Mutating a minibinder against SdhE

The target was the FAD assembly factor SdhE from Granulosicoccus: MNVEAEKLSKLRWRCRRGMRELDQAMRAYLDDHYVAASADEQALFEELQDLQDPDLFKLISGKAKEARYQIILDKMSFTLASRT

The starting design was a 94-residue minibinder: SLSLEDMLEKYKDEIDEAERKKIKELYASARKKLDEAFDNNDAKAALDIIRDLVSKAGSSEVIKAIAKEFLEFVSAIFGPEVSEELEELANKLN

The site lay near the target's N-terminus, where a helix bearing Lys10, Trp13 and Arg14 ran into a loop containing Arg16 and Arg17. It offered a large aromatic side chain amid positive charges. The binder surrounded target Trp13 with Arg31, Leu34, Asp35 and Phe38 from helix 2, and Phe70 and Phe73 from helix 4.

All structures and binding changes described here were predicted, not measured. Each mutant was made from, and compared with, the best design so far, called the current lead.

1. The predicted effect of I77L on target engagement was negligible. In binder helix 4, Ile77 had rested against target Ser9 and Lys10, whereas leucine met Met1, Glu6 and Lys10. Exchanging these similar hydrophobic side chains seemed to shift the packing without improving it, and Ile77 stayed.

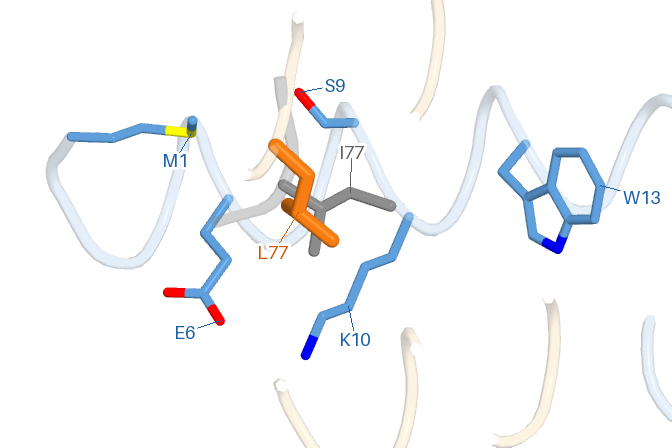
I77L is shown with the old side chain in gray, the new one in orange, and target Met1, Glu6, Ser9, Lys10 and Trp13 in blue. These views use one predicted model apiece and draw its polar contacts as dashes; the description keeps to bonds found in a majority of the models.

2. Our model estimated that F73L greatly diminished binding. Phe73, in binder helix 4, had lain against target Arg12, Trp13 and Arg16, and the mutant could not be placed reliably on the target. Leucine probably gave up the ring's broad contact surface with nothing to compensate, and it was rejected.

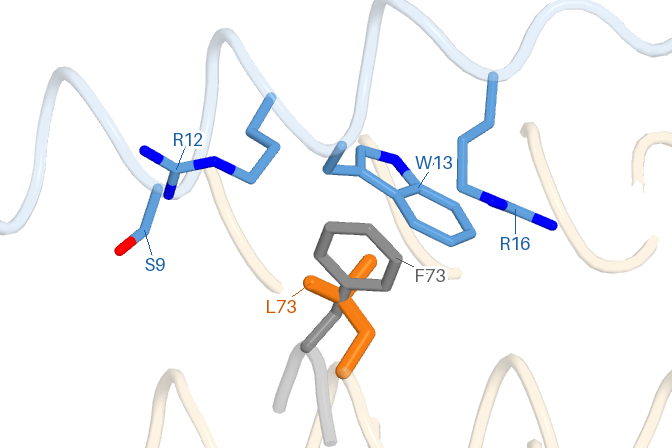
F73L is shown with target Ser9, Arg12, Trp13 and Arg16.

3. In simulations of the complex, the A76L mutant bound about as favorably as the current lead. Alanine at this helix 4 position only grazed target Met1 and Ser9, and leucine did no more. The added hydrophobic bulk apparently found nothing to fill, so Ala76 remained.

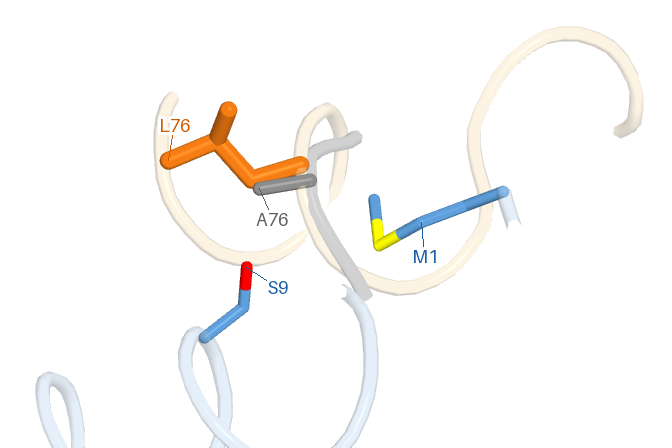
A76L is shown with target Met1 and Ser9.

4. F38W appeared highly detrimental to predicted binding. In binder helix 2, Phe38 had packed against target Trp13 and made a backbone hydrogen bond to Lys10. The mutant gave no trustworthy complex and was dropped. The larger indole may not have fitted, though there were no reliable contacts to confirm this.

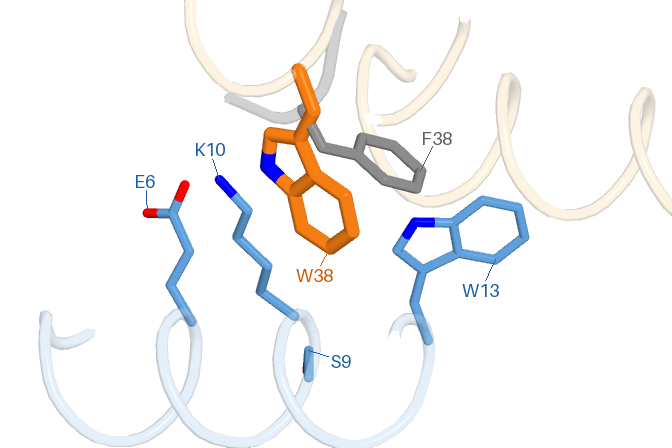
F38W is shown with target Glu6, Ser9, Lys10 and Trp13.

5. Assessed against the target, the D35T mutant was predicted to bind more strongly than the current lead. Threonine in helix 2 preserved the hydrogen bond to target Trp13 but gave up aspartate's salt bridge to Arg14, while binder Arg31 gained a hydrogen bond to the Arg14 backbone. That bond, and the lower cost of burying a neutral group, may have outweighed the lost charge pair. D35T was carried forward.

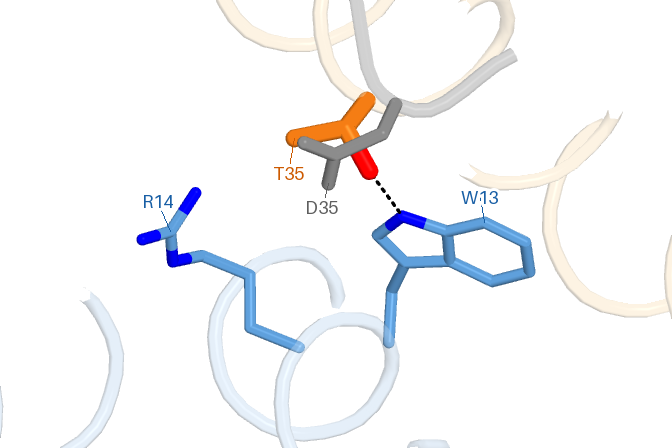
D35T is shown with target Trp13 and Arg14.

6. With F38E in the binder, affinity was expected to fall steeply. The mutation replaced the ring lying against target Trp13 with a carboxylate, and no dependable binding arrangement emerged. Even on this basic surface, a negative charge apparently could not replace that packing. Phe38 was retained.

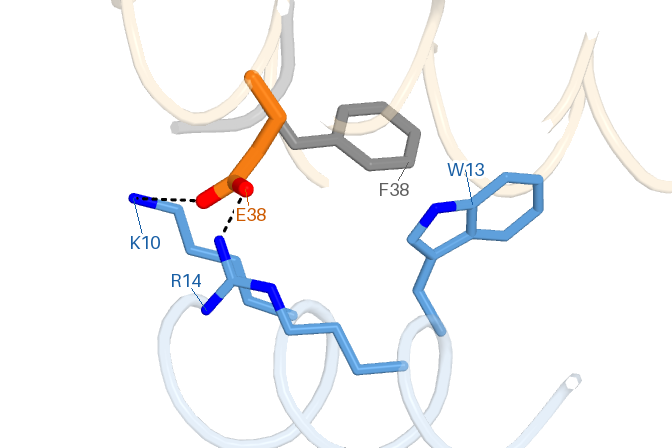
F38E is shown with target Lys10, Trp13 and Arg14.

7. For E69Q, computed target engagement was comparable to that of the current lead. Glu69 in binder helix 4 had lain along target Arg16 and formed a salt bridge with it, whereas glutamine made a hydrogen bond. The neutral amide seemed an adequate substitute, but the mutant did not displace the lead.

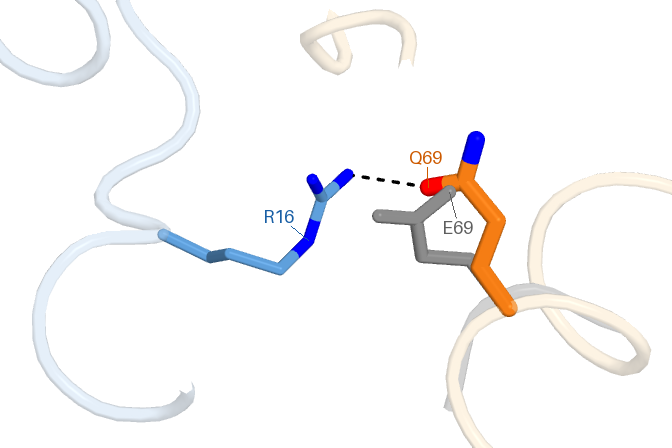
E69Q is shown with target Arg16.

8. The model estimated that F38A diminished binding. Alanine kept the backbone hydrogen bond to target Lys10 but no longer reached Trp13. Binder Tyr27 and Phe73 also lost contact with target Gly18 and Arg12, respectively. Phe38 stayed, its ring apparently suiting this spot better than a larger, smaller or charged side chain.

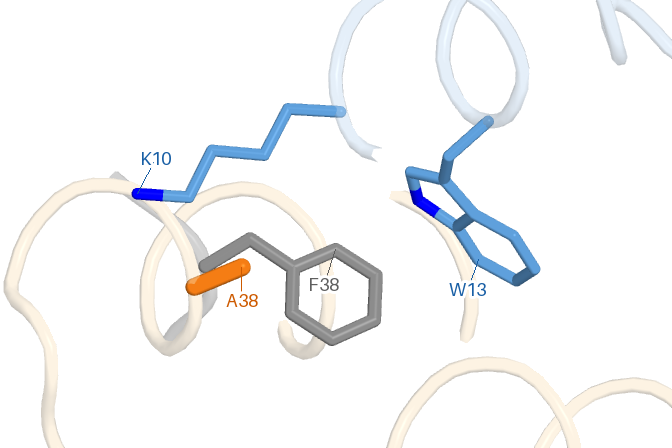
F38A is shown with target Lys10 and Trp13.

9. In the simulated complex, the K22R mutant bound about as well as the current lead. Neither lysine nor arginine at this helix 2 position made lasting contact with the target, which probably explained the indifference. The mutation was not kept.

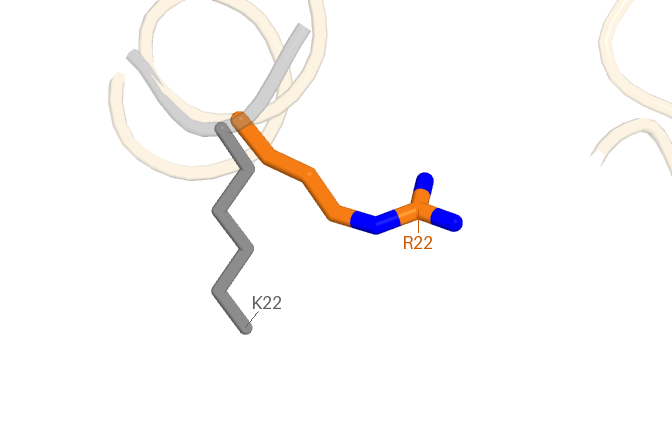
K22R is shown with no target residue near enough to draw.

10. Y27Q and T35M together appeared detrimental to modelled binding. In helix 2, Tyr27 had packed against target Gly18, while glutamine only brushed Arg16. Met35 traded threonine's hydrogen bond for packing against target Trp13 and Arg14. Binder Leu2, Leu4 and Glu5 also lost contacts with the target loop. Either mutation could have been responsible, and both were discarded.

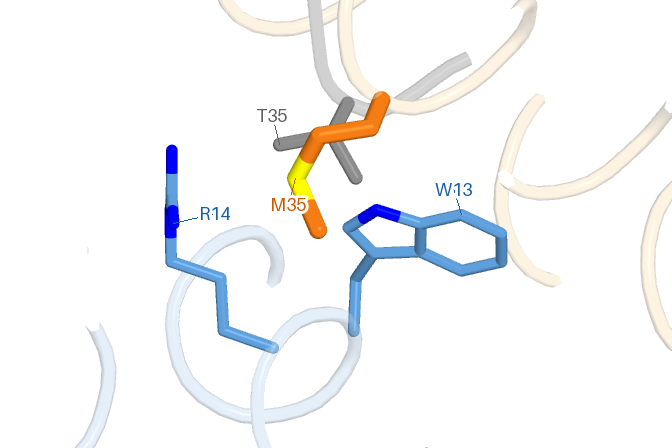
T35M is shown with target Trp13 and Arg14.

11. The Y27F mutant was predicted to bind the target more strongly than the current lead. Tyrosine had contacted target Gly18, whereas phenylalanine lay across Arg16, Arg17 and Gly18. Removing the hydroxyl may have let the ring settle closer to the loop, where glycine leaves the backbone accessible. Y27F joined D35T in the lead.

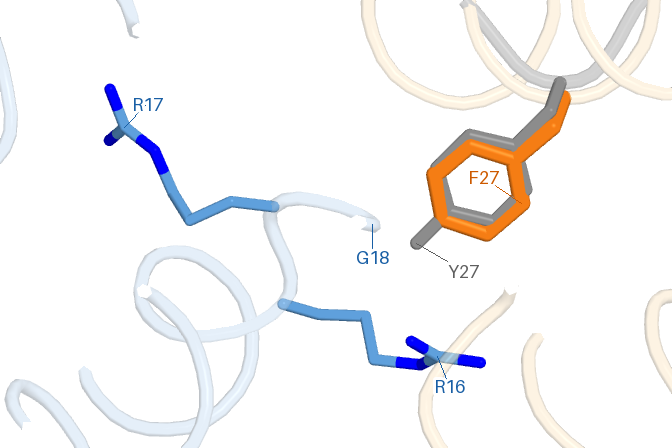
Y27F is shown with target Arg16, Arg17 and Gly18.

12. With S3G and D6S in the binder, affinity was expected to drop sharply. Ser3 in the N-terminal loop had packed against target Arg20, and Asp6 in helix 1 had formed a salt bridge with it. Both replacements merely skimmed the target, and binder Glu5 lost its own salt bridge and hydrogen bond to Arg20. Releasing that arginine was a plausible cause, although the two mutations were not separated. Neither was kept.

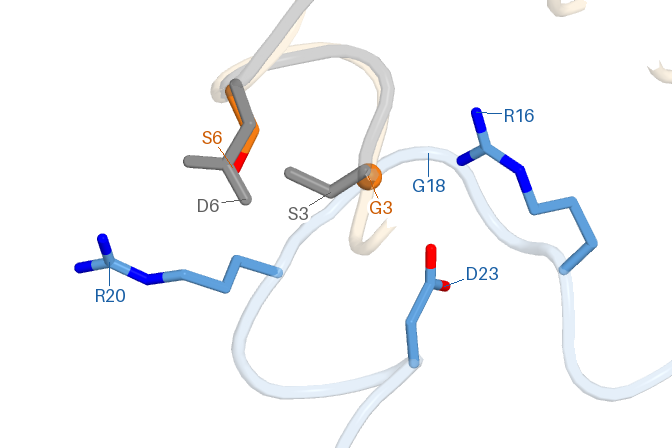
S3G and D6S are shown with target Arg16, Gly18, Arg20 and Asp23.

13. The predicted effect of F73T was reduced target engagement relative to the current lead. Phe73 had touched target Arg12 and Trp13, but threonine reached only Trp13, and binder Phe27 lost contact with target Arg17. As with leucine, packing seemed to be surrendered for nothing in return, and the mutant was set aside.

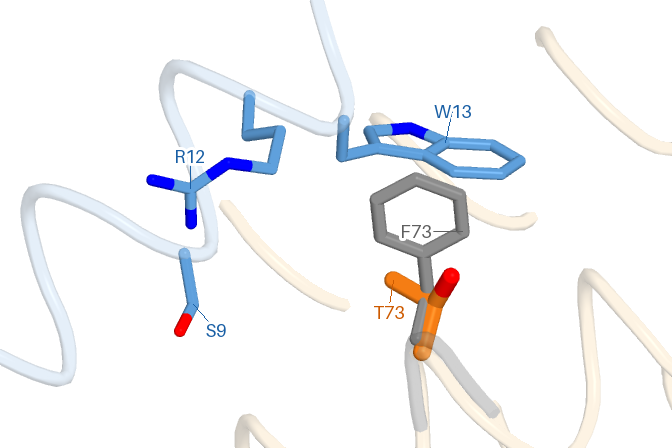
F73T is shown with target Ser9, Arg12 and Trp13.

14. Our model estimated that E69Q with F73D boosted binding. Asp73 lost the ring's contact with target Arg12 but still touched Trp13 and took over the salt bridge to Arg16, while Gln69 lay against Arg16 and hydrogen-bonded to it. The binder's N-terminal contacts also shifted, with Glu5, for example, gaining a backbone hydrogen bond to target Gly18 and losing its salt bridge to Arg20. Unlike leucine or threonine, aspartate offered a charge pair that may have repaid the loss of the ring. E69Q alone had been neutral in an earlier lead, but F73D was never tested alone, so the gain may have needed both. Both were carried forward.

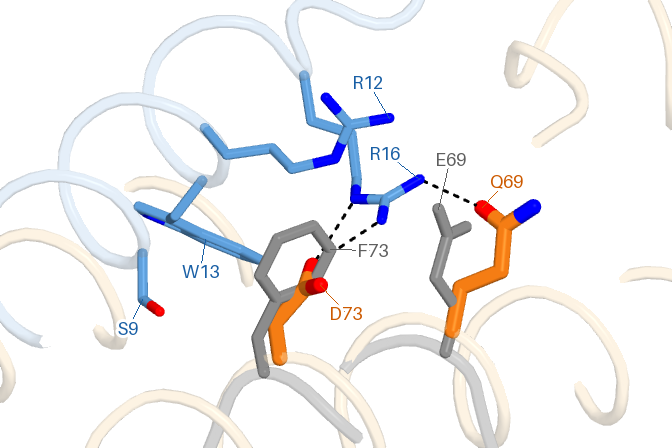
E69Q and F73D are shown with target Ser9, Arg12, Trp13 and Arg16.

15. R31K appeared detrimental to computed binding. Arg31 in binder helix 2 had hydrogen-bonded to the backbone of target Arg14 and Arg16. Lysine kept the Arg16 bond and the packing against Trp13, and still sat near the like charge of Arg17, but it lost the Arg14 bond. Binder Phe27 also slipped off target Arg17. The branched guanidinium group probably bridged the backbone better than a single amine, and Arg31 stayed.

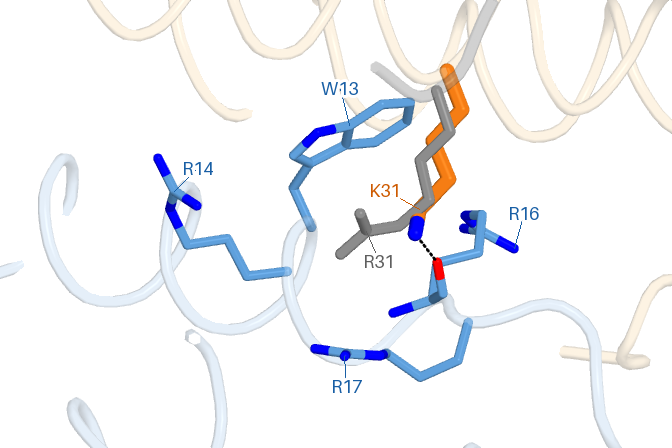
R31K is shown with target Trp13, Arg14, Arg16 and Arg17.

16. The S3F mutant was predicted to bind far less strongly than the current lead. Serine had touched target Asp23, and phenylalanine reached Gln24 as well. Other contacts were gained, but binder Glu5 lost its hold on target Gly18 and Met19. The bulky ring may have displaced the N-terminal segment, though this mixed picture did not explain so large a decline. Ser3 was retained.

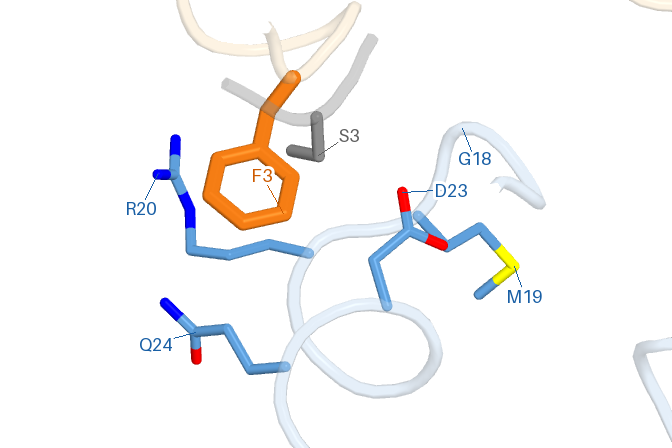
S3F is shown with target Gly18, Met19, Arg20, Asp23 and Gln24.

17. With E87A in the binder, affinity was expected to hold steady. Neither side chain at this helix 5 position engaged the target consistently. A new hydrogen bond from binder Ser1 to target Arg27 brought no evident benefit, and the lead was unchanged.

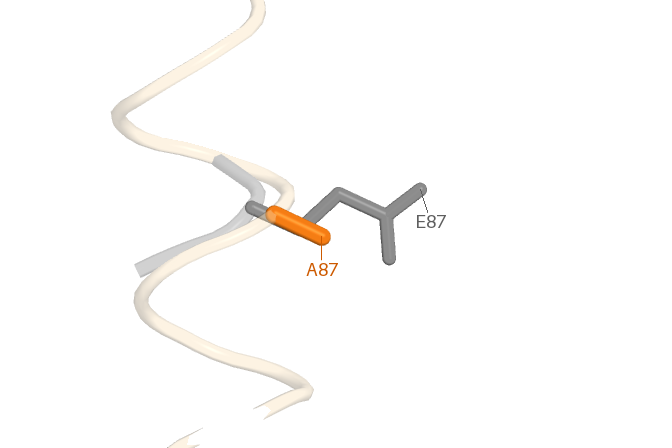
E87A is shown with no target residue near enough to draw.

18. For K21Q, predicted target engagement was comparable to that of the current lead. This helix 2 position had no persistent target contact before or after, so its charge probably mattered little. Lys21 remained.

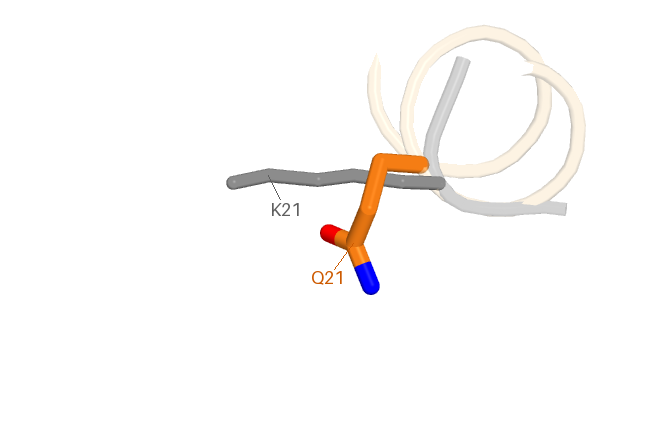
K21Q is shown with no target residue near enough to draw.

The best design carried Y27F, D35T, E69Q and F73D. Its interface was modelled with confidence, and it was predicted to bind far better than the starting design.

Its sequence was: SLSLEDMLEKYKDEIDEAERKKIKELFASARKKLTEAFDNNDAKAALDIIRDLVSKAGSSEVIKAIAKQFLEDVSAIFGPEVSEELEELANKLN

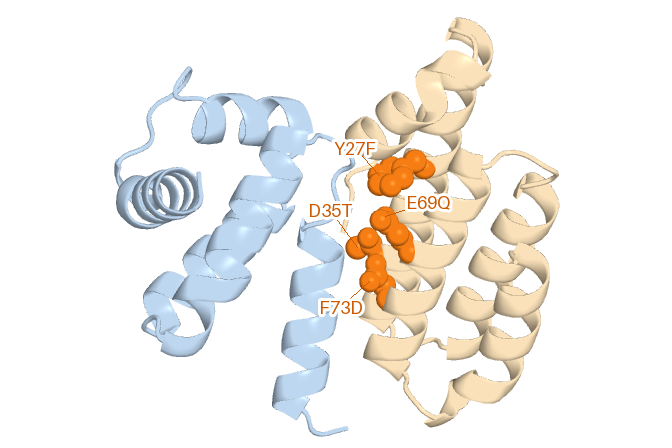
The final complex is shown with the target in pale blue, the binder in pale orange, and the Y27F, D35T, E69Q and F73D side chains as orange spheres.

Overall, the predictions favored a binder that enclosed target Trp13 with hydrophobic Leu34, Phe38 and Phe70 and offered it a small, neutral hydrogen-bond partner at position 35. Along the target loop, they favored phenylalanine at binder position 27 for packing and arginine at 31 for backbone hydrogen bonds. Target Arg16 was best served by an amide at binder position 69 paired with a short acid at 73. Near the binder's N-terminus, the preferred arrangement kept a small serine at 3, with Glu5 and Asp6 engaging the target from Gly18 to Arg20.

The predictions disfavored replacing binder Phe38, putting leucine or threonine at 73, lysine at 31 or a bulky ring at 3, and the pairs Y27Q with T35M and S3G with D6S. Mutations at the rim or away from the interface made little difference. Although the site was rich in positive charge, acids were not favored everywhere, and their value depended on where they sat.